# Mutating an antibody Fv against a Cyclobacterium response regulator receiver protein

The target is a response regulator receiver protein from Cyclobacterium.

Target sequence: MEKVKNTTVVFVDDDRVQHMINKRILEKLKLKLDVYFFHNPLEALSWLSENYVDVILLDINMPEMDGWTFLGQMKAKGIKGDVKMLTASLDPEDLEKSKMFDQISSILIKPIKEEDYLKFLTN

Starting Fv, numbered sequentially along each chain: VH: QVQLQESGPGLVKPSQTLSLTCSFSGFSLSDVKVWVGWIRQPSGKGLEWLAHINSLGIPTYNPSLKSRLTISKDTSKNQVSLKITSVTAADTAVYFCARGDTETQTIVSWGQGTLVTVSS VL: DIQMTQSTSSLSASVGDRVTITCRASQSIRDRLNWYQQKPGKAVKLLIYWANKLYSGVPSRFSGSGSGTDYTLTISSLQQEDFATYFCQQGYRSPRTFGQGTKLEIK

Co-folded model of the target and the binder:
């Protein structure tokens, strides 16, 4: 039996309360995850340039560097990973922008629930 | 064609600062998918990654050596420099300059290396 | 740090032999395993990246395999120019770390 691999998940969201909430939800699920939280998008880009990642949960609305600019930087640097965009509410403009990036698999409305996590982290 | 050439002092006394320069051609460090950095091979040991610097001038250091390392670039001269402070005999090694690919996270081009000996 | 172990430091073989060199990581590295060739007085060359992808210009007699923690480099029919030292390296987590090397020598 091969050893089960941990899924690497990166959160990029400037809201530290969201990090605490999501950390608690993920711990409750007892999935085999390596989870990293970044409130500073430049630190996230630096880390992603050096490390393997499976899933990136990326907030659209961040001060200084929004999620779309962050994606542009990822693309320019050749950073790989499956991106799920996070938003408080779905804006038609955000839907159109999402079509410009092959790495975006979905847009999730905050707060992310246990059932959402189970959907994309287990199958 | 890609070329990387290391330049160094050959011999350095203990406690001094080791300075290395890499001159390269055939690519540009303005490319965001490229880094240039340093790997060393101590005698009788394997390879050890030291540091690299990307197109934005952002360095990445091996945590075990970070306090003694400074990497910098001179884009107009196509050069990257490494300083290692407070050297000891353990720093005796062949030092390689290398070009990395951030997309594959591989070391795609290496210089031939330059030997630096730390001795009294 | 992720330790990379090449348990065989030296291996003797003859031209035409099939040679296998092994590498083990201290944890799963998700196929982010690279192989390099080092010859005295020459620049180190990338051979294989992401466990099994052949780098441009590398002869097809070189191949890589493995997953998780266990990886191999295979030379299907050894040539005179293949006598060298071979290193594995993981690109999964910073800092980048290398195996100790396997020297391939003429029998």
């Amino acid at each position: 039996m091969e050893k089960v691999k941990n899924t690497t998940v990166v959160f990029v969201d400037d809201d530290r309360v969201q990090h605490m909430i999501n950390k608690r939800i993920l711990e409750k699920l007892k999935l085999k995850l390596d989870v990293y939280f970044f409130h500073n998008p430049l630190e996230a880009l630096s880390w992603l340039s050096e490390n393997y990642v499976d899933v990136i949960l990326l907030d659209i609305n961040m001060p200084e560097m929004d999620g779309w600019t962050f994606l542009g930087q990822m693309k320019a640097k050749g950073i790989k990973g499956d991106v799920k965009m996070l938003t408080a509410s779905l804006d038609p403009e955000d839907l159109e922008k999402s079509k410009m990036f092959d790495q975006i698999s979905s847009i999730l409305i905050k707060p992310i629930k246990e059932e959402d996590y189970l959907k994309f982290l287990t199958n | 064609q890609v070329q990387l050439q290391e330049s160094g002092p050959g011999l350095v006394k203990p406690s001094q600062t080791l300075s290395l320069t890499c001159s390269f051609s055939g690519f540009s460090l303005s490319d965001v998918k490229v880094w240039v950095g340093w790997i060393r091979q101590p005698s009788g040991k394997g390879l050890e990654w030291l540091a690299h610097i990307n197109s934005l001038g952002i360095p990445t250091y091996n945590p075990s050596l970070k306090s003694r390392l400074t990497i910098s670039k001179d884009t107009s001269k196509n050069q990257v420099s490494l300083k290692i402070t407070s050297v000891t005999a353990a720093d005796t090694a062949v030092y390689f300059c290398a070009r990395g690919d951030t997309e594959t996270q591989t070391i795609v081009s290496w210089g031939q290396g330059t030997l630096v000996t730390v001795s009294s | 740090d992720i330790q990379m172990t090449q348990s065989t430091s030296s291996l003797s073989a003859s031209v035409g032999d099939r040679v296998t060199i092994t590498c083990r990581a201290s944890q799963s590295i998700r196929d982010r395993l690279n192989w390099y060739q080092q010859k005295p007085g020459k620049a180190v060359k990338l051979l294989i990246y992401w466990a099994n992808k052949l780098y441009s210009g590398v002869p097809s007699r070189f191949s890589g395999s493995g997953s998780g923690t266990d990886y191999t480099l295979t030379i299907s029919s050894l040539q005179q120019e293949d006598f060298a030292t071979y290193f594995c390296q993981q690109g999964y987590r910073s800092p980048r770390t290398f195996g100790q090397g396997t020297k391939l020598e003429i029998k």

Every structure here, and every gain, loss or lack of change, is a computational estimate rather than a measurement.

## Round 1: light R93->Q

What does light R93->Q do in CDR-L3? It is predicted to diminish binding sharply. The arginine hydrogen-bonds to target T8 and the backbone of target Y52, and packs against target W47 and N51. Glutamine, shorter and uncharged, probably cannot span these partners, though the mutant yields no reliable structure to inspect. The starting Fv remains the working design.

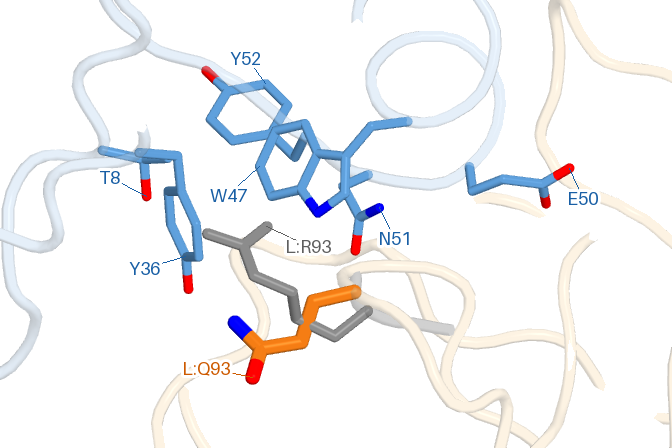
Light R93->Q near target T8, W47, N51 and Y52, with the old side chain gray, the new one orange and target residues blue. In every panel, a dashed line is a polar contact in that particular model; the text goes by what most predictions agree on, which may be fewer bonds.

## Round 2: light Y92->T

How does the neighboring mutation, light Y92->T, fare? It underperforms the working design by a wide margin in silico and is dropped. Light Y92 packs against target Y52, and their backbones share a hydrogen bond. Threonine could in principle keep that bond, so the missing ring is the likelier cause, but the mutant's placement is too uncertain to tell.

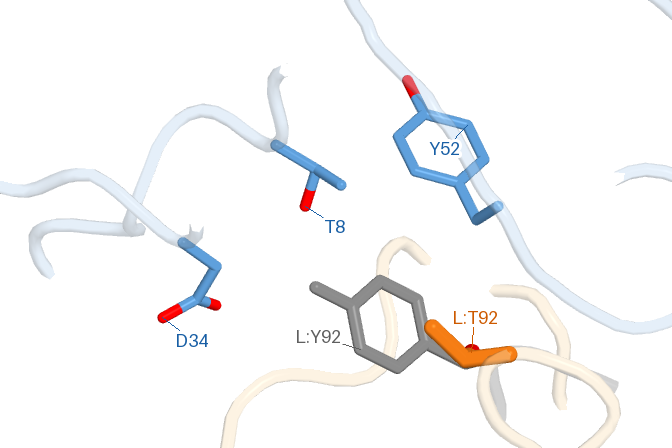
Light Y92->T with target T8, D34 and Y52.

## Round 3: light S94->K

What follows from light S94->K, also in CDR-L3? Predicted binding falls steeply, so serine stays. Its backbone hydrogen-bonds to target N51, a contact that does not itself explain a side-chain preference. The lysine mutant cannot be placed with confidence; a long, charged side chain may crowd or reshape the loop.

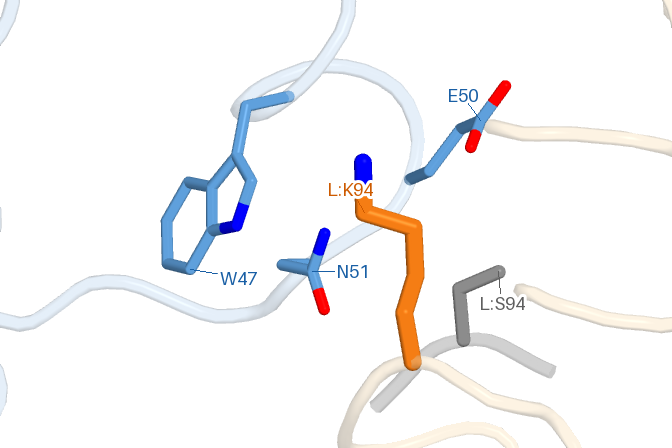
Light S94->K beside target W47, E50 and N51.

## Round 4: light R93->T

What happens with light R93->T? This mutation greatly underperforms in silico and is set aside. No dependable complex emerges. Like glutamine, threonine can form hydrogen bonds, which suggests that polarity alone cannot replace arginine's reach and charge among target T8, W47, N51 and Y52.

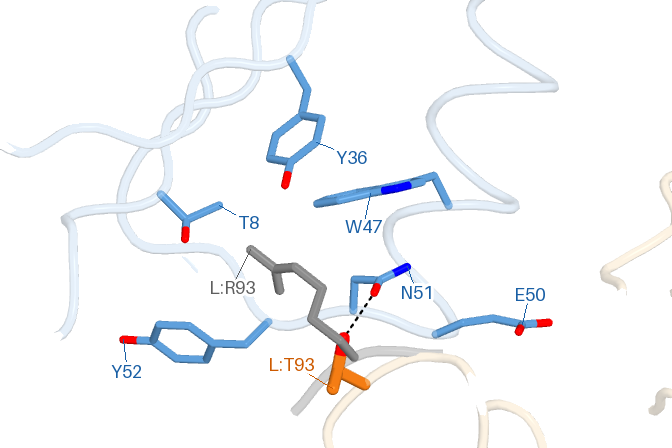
Light R93->T among target T8, W47, N51 and Y52.

## Round 5: light Y92->A

How does light Y92->A compare with the working design? It is expected to diminish binding severely, and tyrosine is retained. Alanine offers only a methyl group where the ring lies against target Y52, and the mutant's contacts remain unresolved. Together with the threonine result, this points to a need for a broad packing surface.

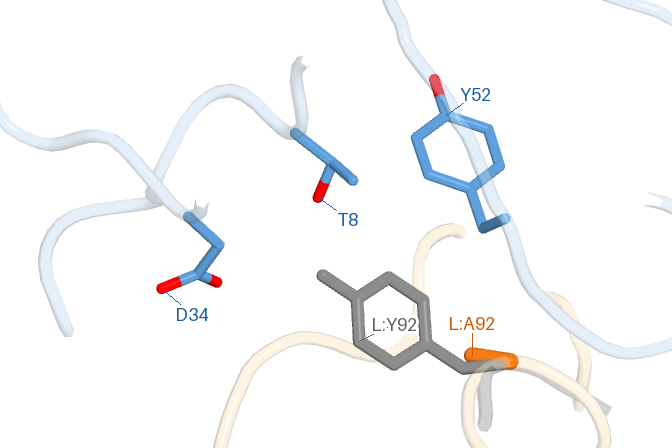
Light Y92->A near target T8, D34 and Y52.

## Round 6: heavy V32->A

What is the effect of heavy V32->A in CDR-H1? It is predicted to boost binding. Valine packs against target A76 and K77 at the end of a helix, whereas alanine only grazes them. Reduced contact does not explain the gain, although a smaller, unbranched side chain may let the loop settle more comfortably. Heavy A32 enters the working design.

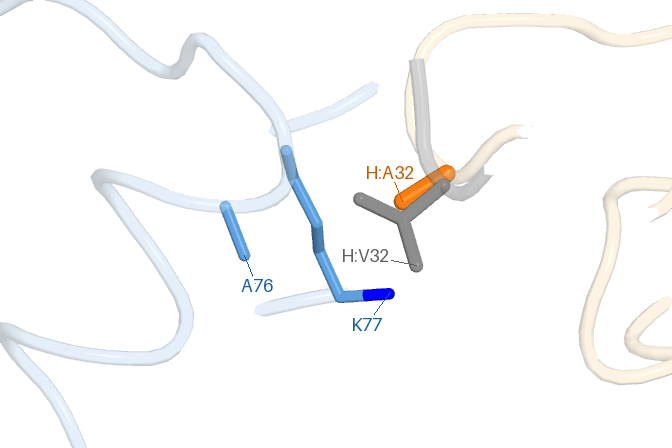
Heavy V32->A beside target A76 and K77.

## Round 7: light R96->Y

Where does light R96->Y in CDR-L3 leave the design? It falls far behind the working design in silico and is discarded. The arginine forms a salt bridge with target E50. Neutral tyrosine cannot supply that charge pairing, a plausible reason for the loss, although its own position is not reliably modelled.

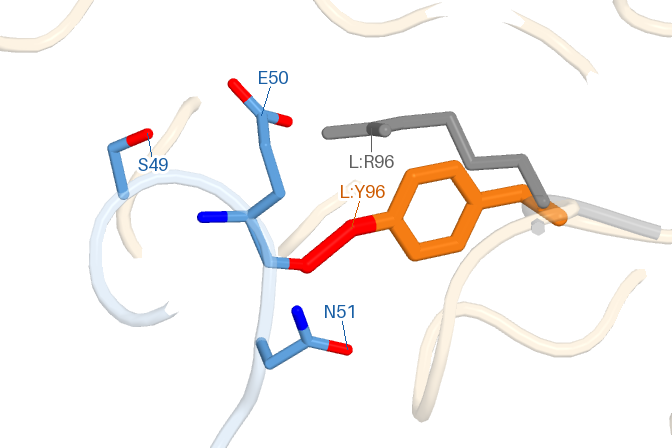
Light R96->Y with target S49, E50 and N51.

## Round 8: light R93->Q

With heavy A32 in place, what does light R93->Q do? Again it is predicted to diminish binding sharply. In this working design the arginine keeps its earlier contacts and adds hydrogen bonds to target Y36 and N51, plus a salt bridge with target D34. The glutamine mutant has no trustworthy bound arrangement, but that acidic partner strengthens the case that positive charge matters. Light R93 stays.

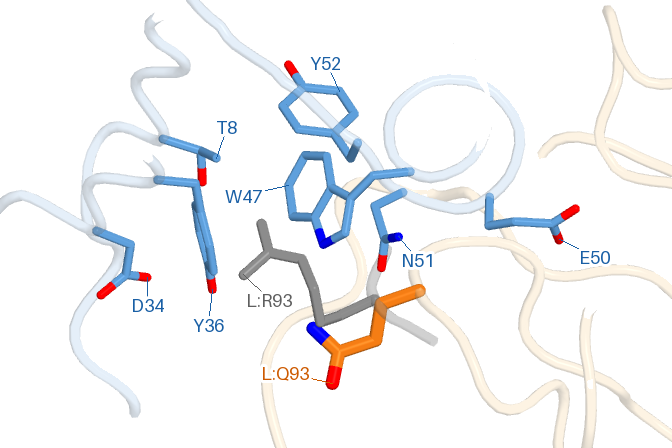
Light R93->Q among target T8, D34, Y36, W47, N51 and Y52.

## Round 9: heavy K33->R

How does heavy K33->R in CDR-H1 perform? It outperforms the working design in silico and is carried forward. Lysine packs against target K77; arginine keeps that contact and adds a hydrogen bond to the backbone of target A76. Both are positive, so the benefit may come from arginine's broader set of hydrogen-bond donors, which suits the exposed carbonyls at a helix end.

Other gains may contribute. Heavy A32 now rests against target A76, while heavy Q105 picks up a hydrogen bond to the backbone of target L48 and packing with target S49.

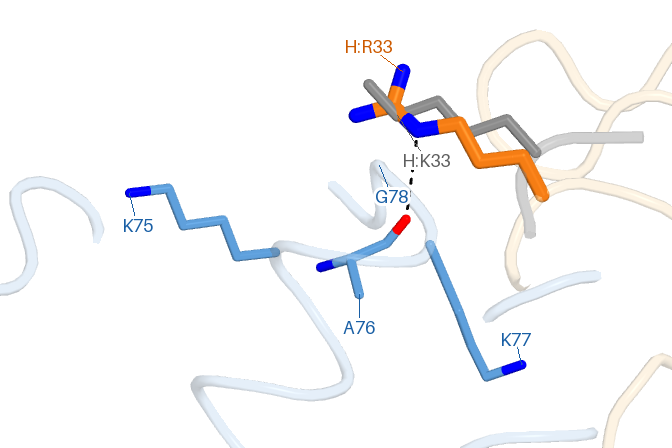
Heavy K33->R alongside target K75, A76, K77 and G78.

## Round 10: heavy Q105->R

What comes of heavy Q105->R in CDR-H3? Predicted binding is essentially unchanged, and the working design keeps glutamine. That residue hydrogen-bonds to the target backbone at L48, S49 and N51, and packs against target S49 and E50. Arginine gives up those bonds but extends the packing to target N51 and Y52.

Meanwhile, heavy T60 loses its contacts with target E50, and light R93 its hydrogen bond to target Y36. The wider packing may roughly offset these losses.

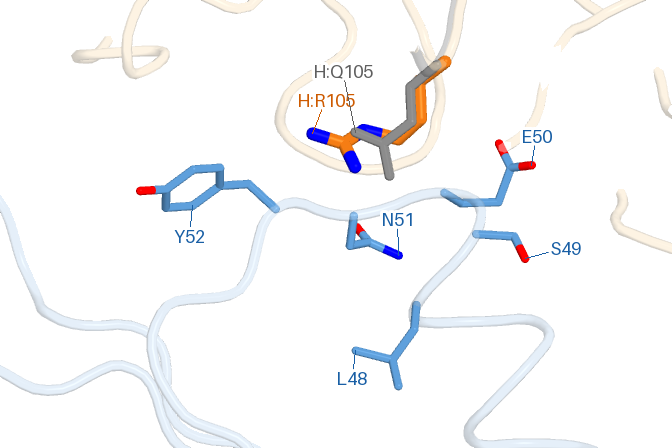
Heavy Q105->R with target L48, S49, E50, N51 and Y52.

## Round 11: heavy E103->M

What does heavy E103->M change in the same loop? It causes a large drop in computed binding and is not adopted. The glutamate lies against target G78 and forms a salt bridge with target K80. Methionine has similar reach but no charge, so the lost pairing is the likely cause. Its own contacts cannot be assigned reliably.

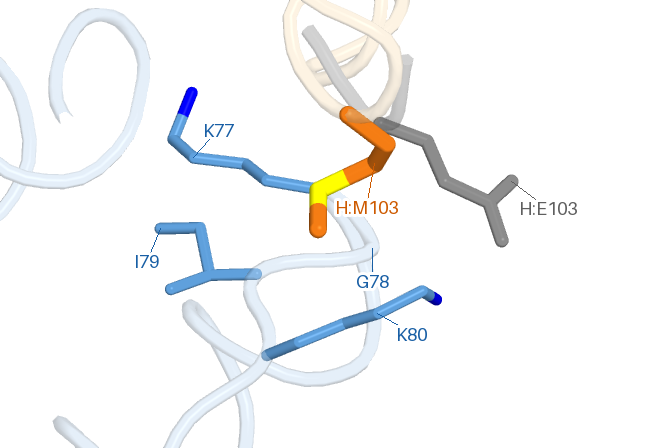
Heavy E103->M, laid onto the earlier design's pose, with target K77, G78, I79 and K80.

## Round 12: heavy T60->I

How does the design respond to heavy T60->I in CDR-H2? The mutation is predicted to boost binding and joins the working design. Threonine both hydrogen-bonds to and packs against target E50, while isoleucine keeps only the packing. Elsewhere, heavy E103 gains packing with target K80.

Target E50 still has polar partners in heavy H52 and light R96, so the threonine bond may be dispensable, and a larger nonpolar side chain may fit better against the glutamate's carbon stem.

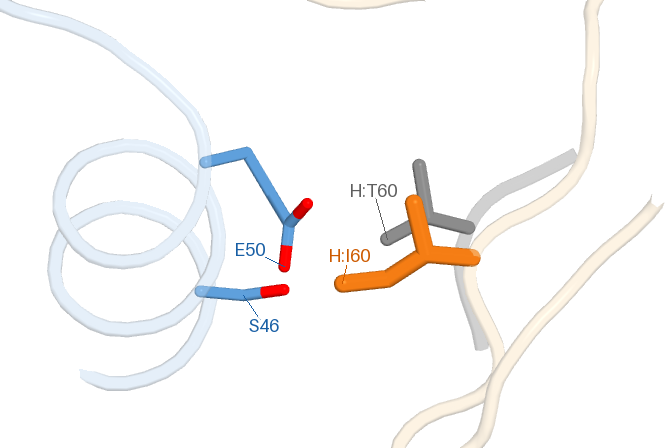
Heavy T60->I next to target S46 and E50.

## Round 13: light R30->Y

What results from light R30->Y in CDR-L1? It underperforms in silico, so arginine remains. The arginine forms a salt bridge with target D54 and hydrogen-bonds to target Y52 and the backbone of target N6, though it sits near the like charge of target K5. Tyrosine preserves only the packing against target K5 and Y52.

Packing also disappears between heavy E103 and target K80, and between light R93 and target N51. These losses apparently outweigh any relief from charge repulsion.

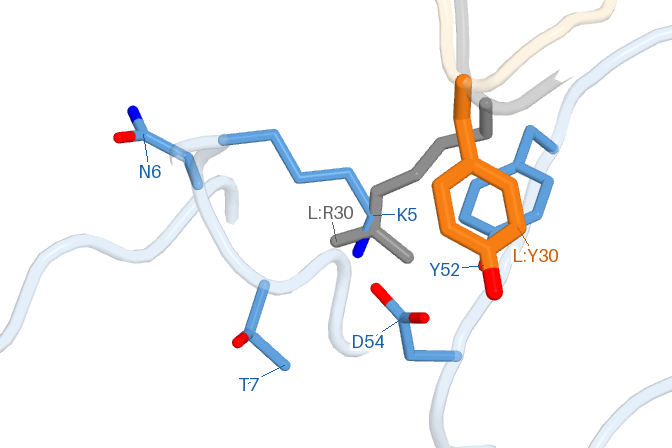
Light R30->Y near target K5, N6, Y52 and D54.

## Round 14: light R96->Y

How does light R96->Y fare now that heavy R33 and I60 are present? It again underperforms badly in silico and is left out. The salt bridge to target E50 is no longer possible, and the mutant has no convincing placement. The same outcome in both backgrounds suggests that the heavy-chain gains cannot replace this charge pair.

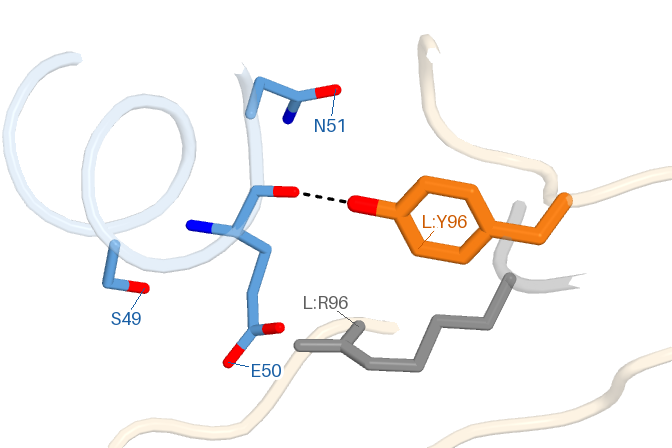
Light R96->Y beside target S49, E50 and N51.

## Heavy V32->A + K33->R + T60->I

The best design overall carries heavy V32->A + K33->R + T60->I with an unchanged light chain. It far outperforms the starting Fv in silico, and its interface is predicted with confidence.

Final sequences: VH: QVQLQESGPGLVKPSQTLSLTCSFSGFSLSDARVWVGWIRQPSGKGLEWLAHINSLGIPIYNPSLKSRLTISKDTSKNQVSLKITSVTAADTAVYFCARGDTETQTIVSWGQGTLVTVSS VL: DIQMTQSTSSLSASVGDRVTITCRASQSIRDRLNWYQQKPGKAVKLLIYWANKLYSGVPSRFSGSGSGTDYTLTISSLQQEDFATYFCQQGYRSPRTFGQGTKLEIK

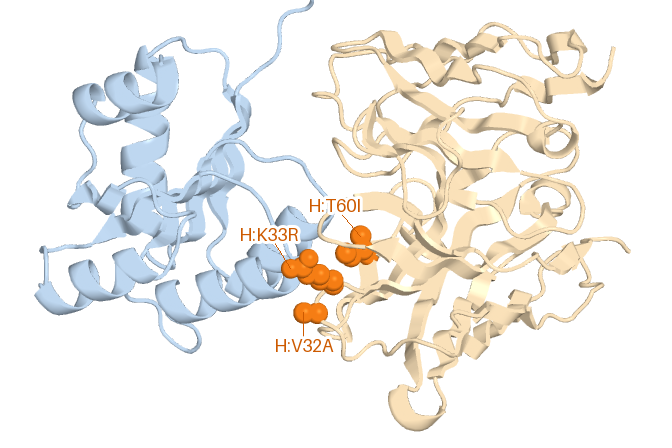
The whole final complex, with the target pale blue, the binder pale orange and the side chains of heavy V32->A + K33->R + T60->I as orange spheres.

## What this target wants from a binder

The predictions favor complementary charges: light R93 for target D34, light R96 for target E50, light R30 for target D54, and heavy E103 for target K80. Every neutral replacement tried at these positions diminishes predicted binding. Along target N51 and Y52, they favor an aromatic ring at light 92 and a small serine over lysine at light 94.

Beside target A76 and K77, the modelled preference is for a small alanine at heavy 32 and a hydrogen-bonding arginine at heavy 33. Against target E50, nonpolar isoleucine is preferred to threonine at heavy 60, while glutamine and arginine serve about equally at heavy 105.

On these predictions, avoid removing the charge pairs, shrinking light Y92 or placing lysine at light 94. The computed gains come from modest adjustments of size and chemistry in CDR-H1 and CDR-H2.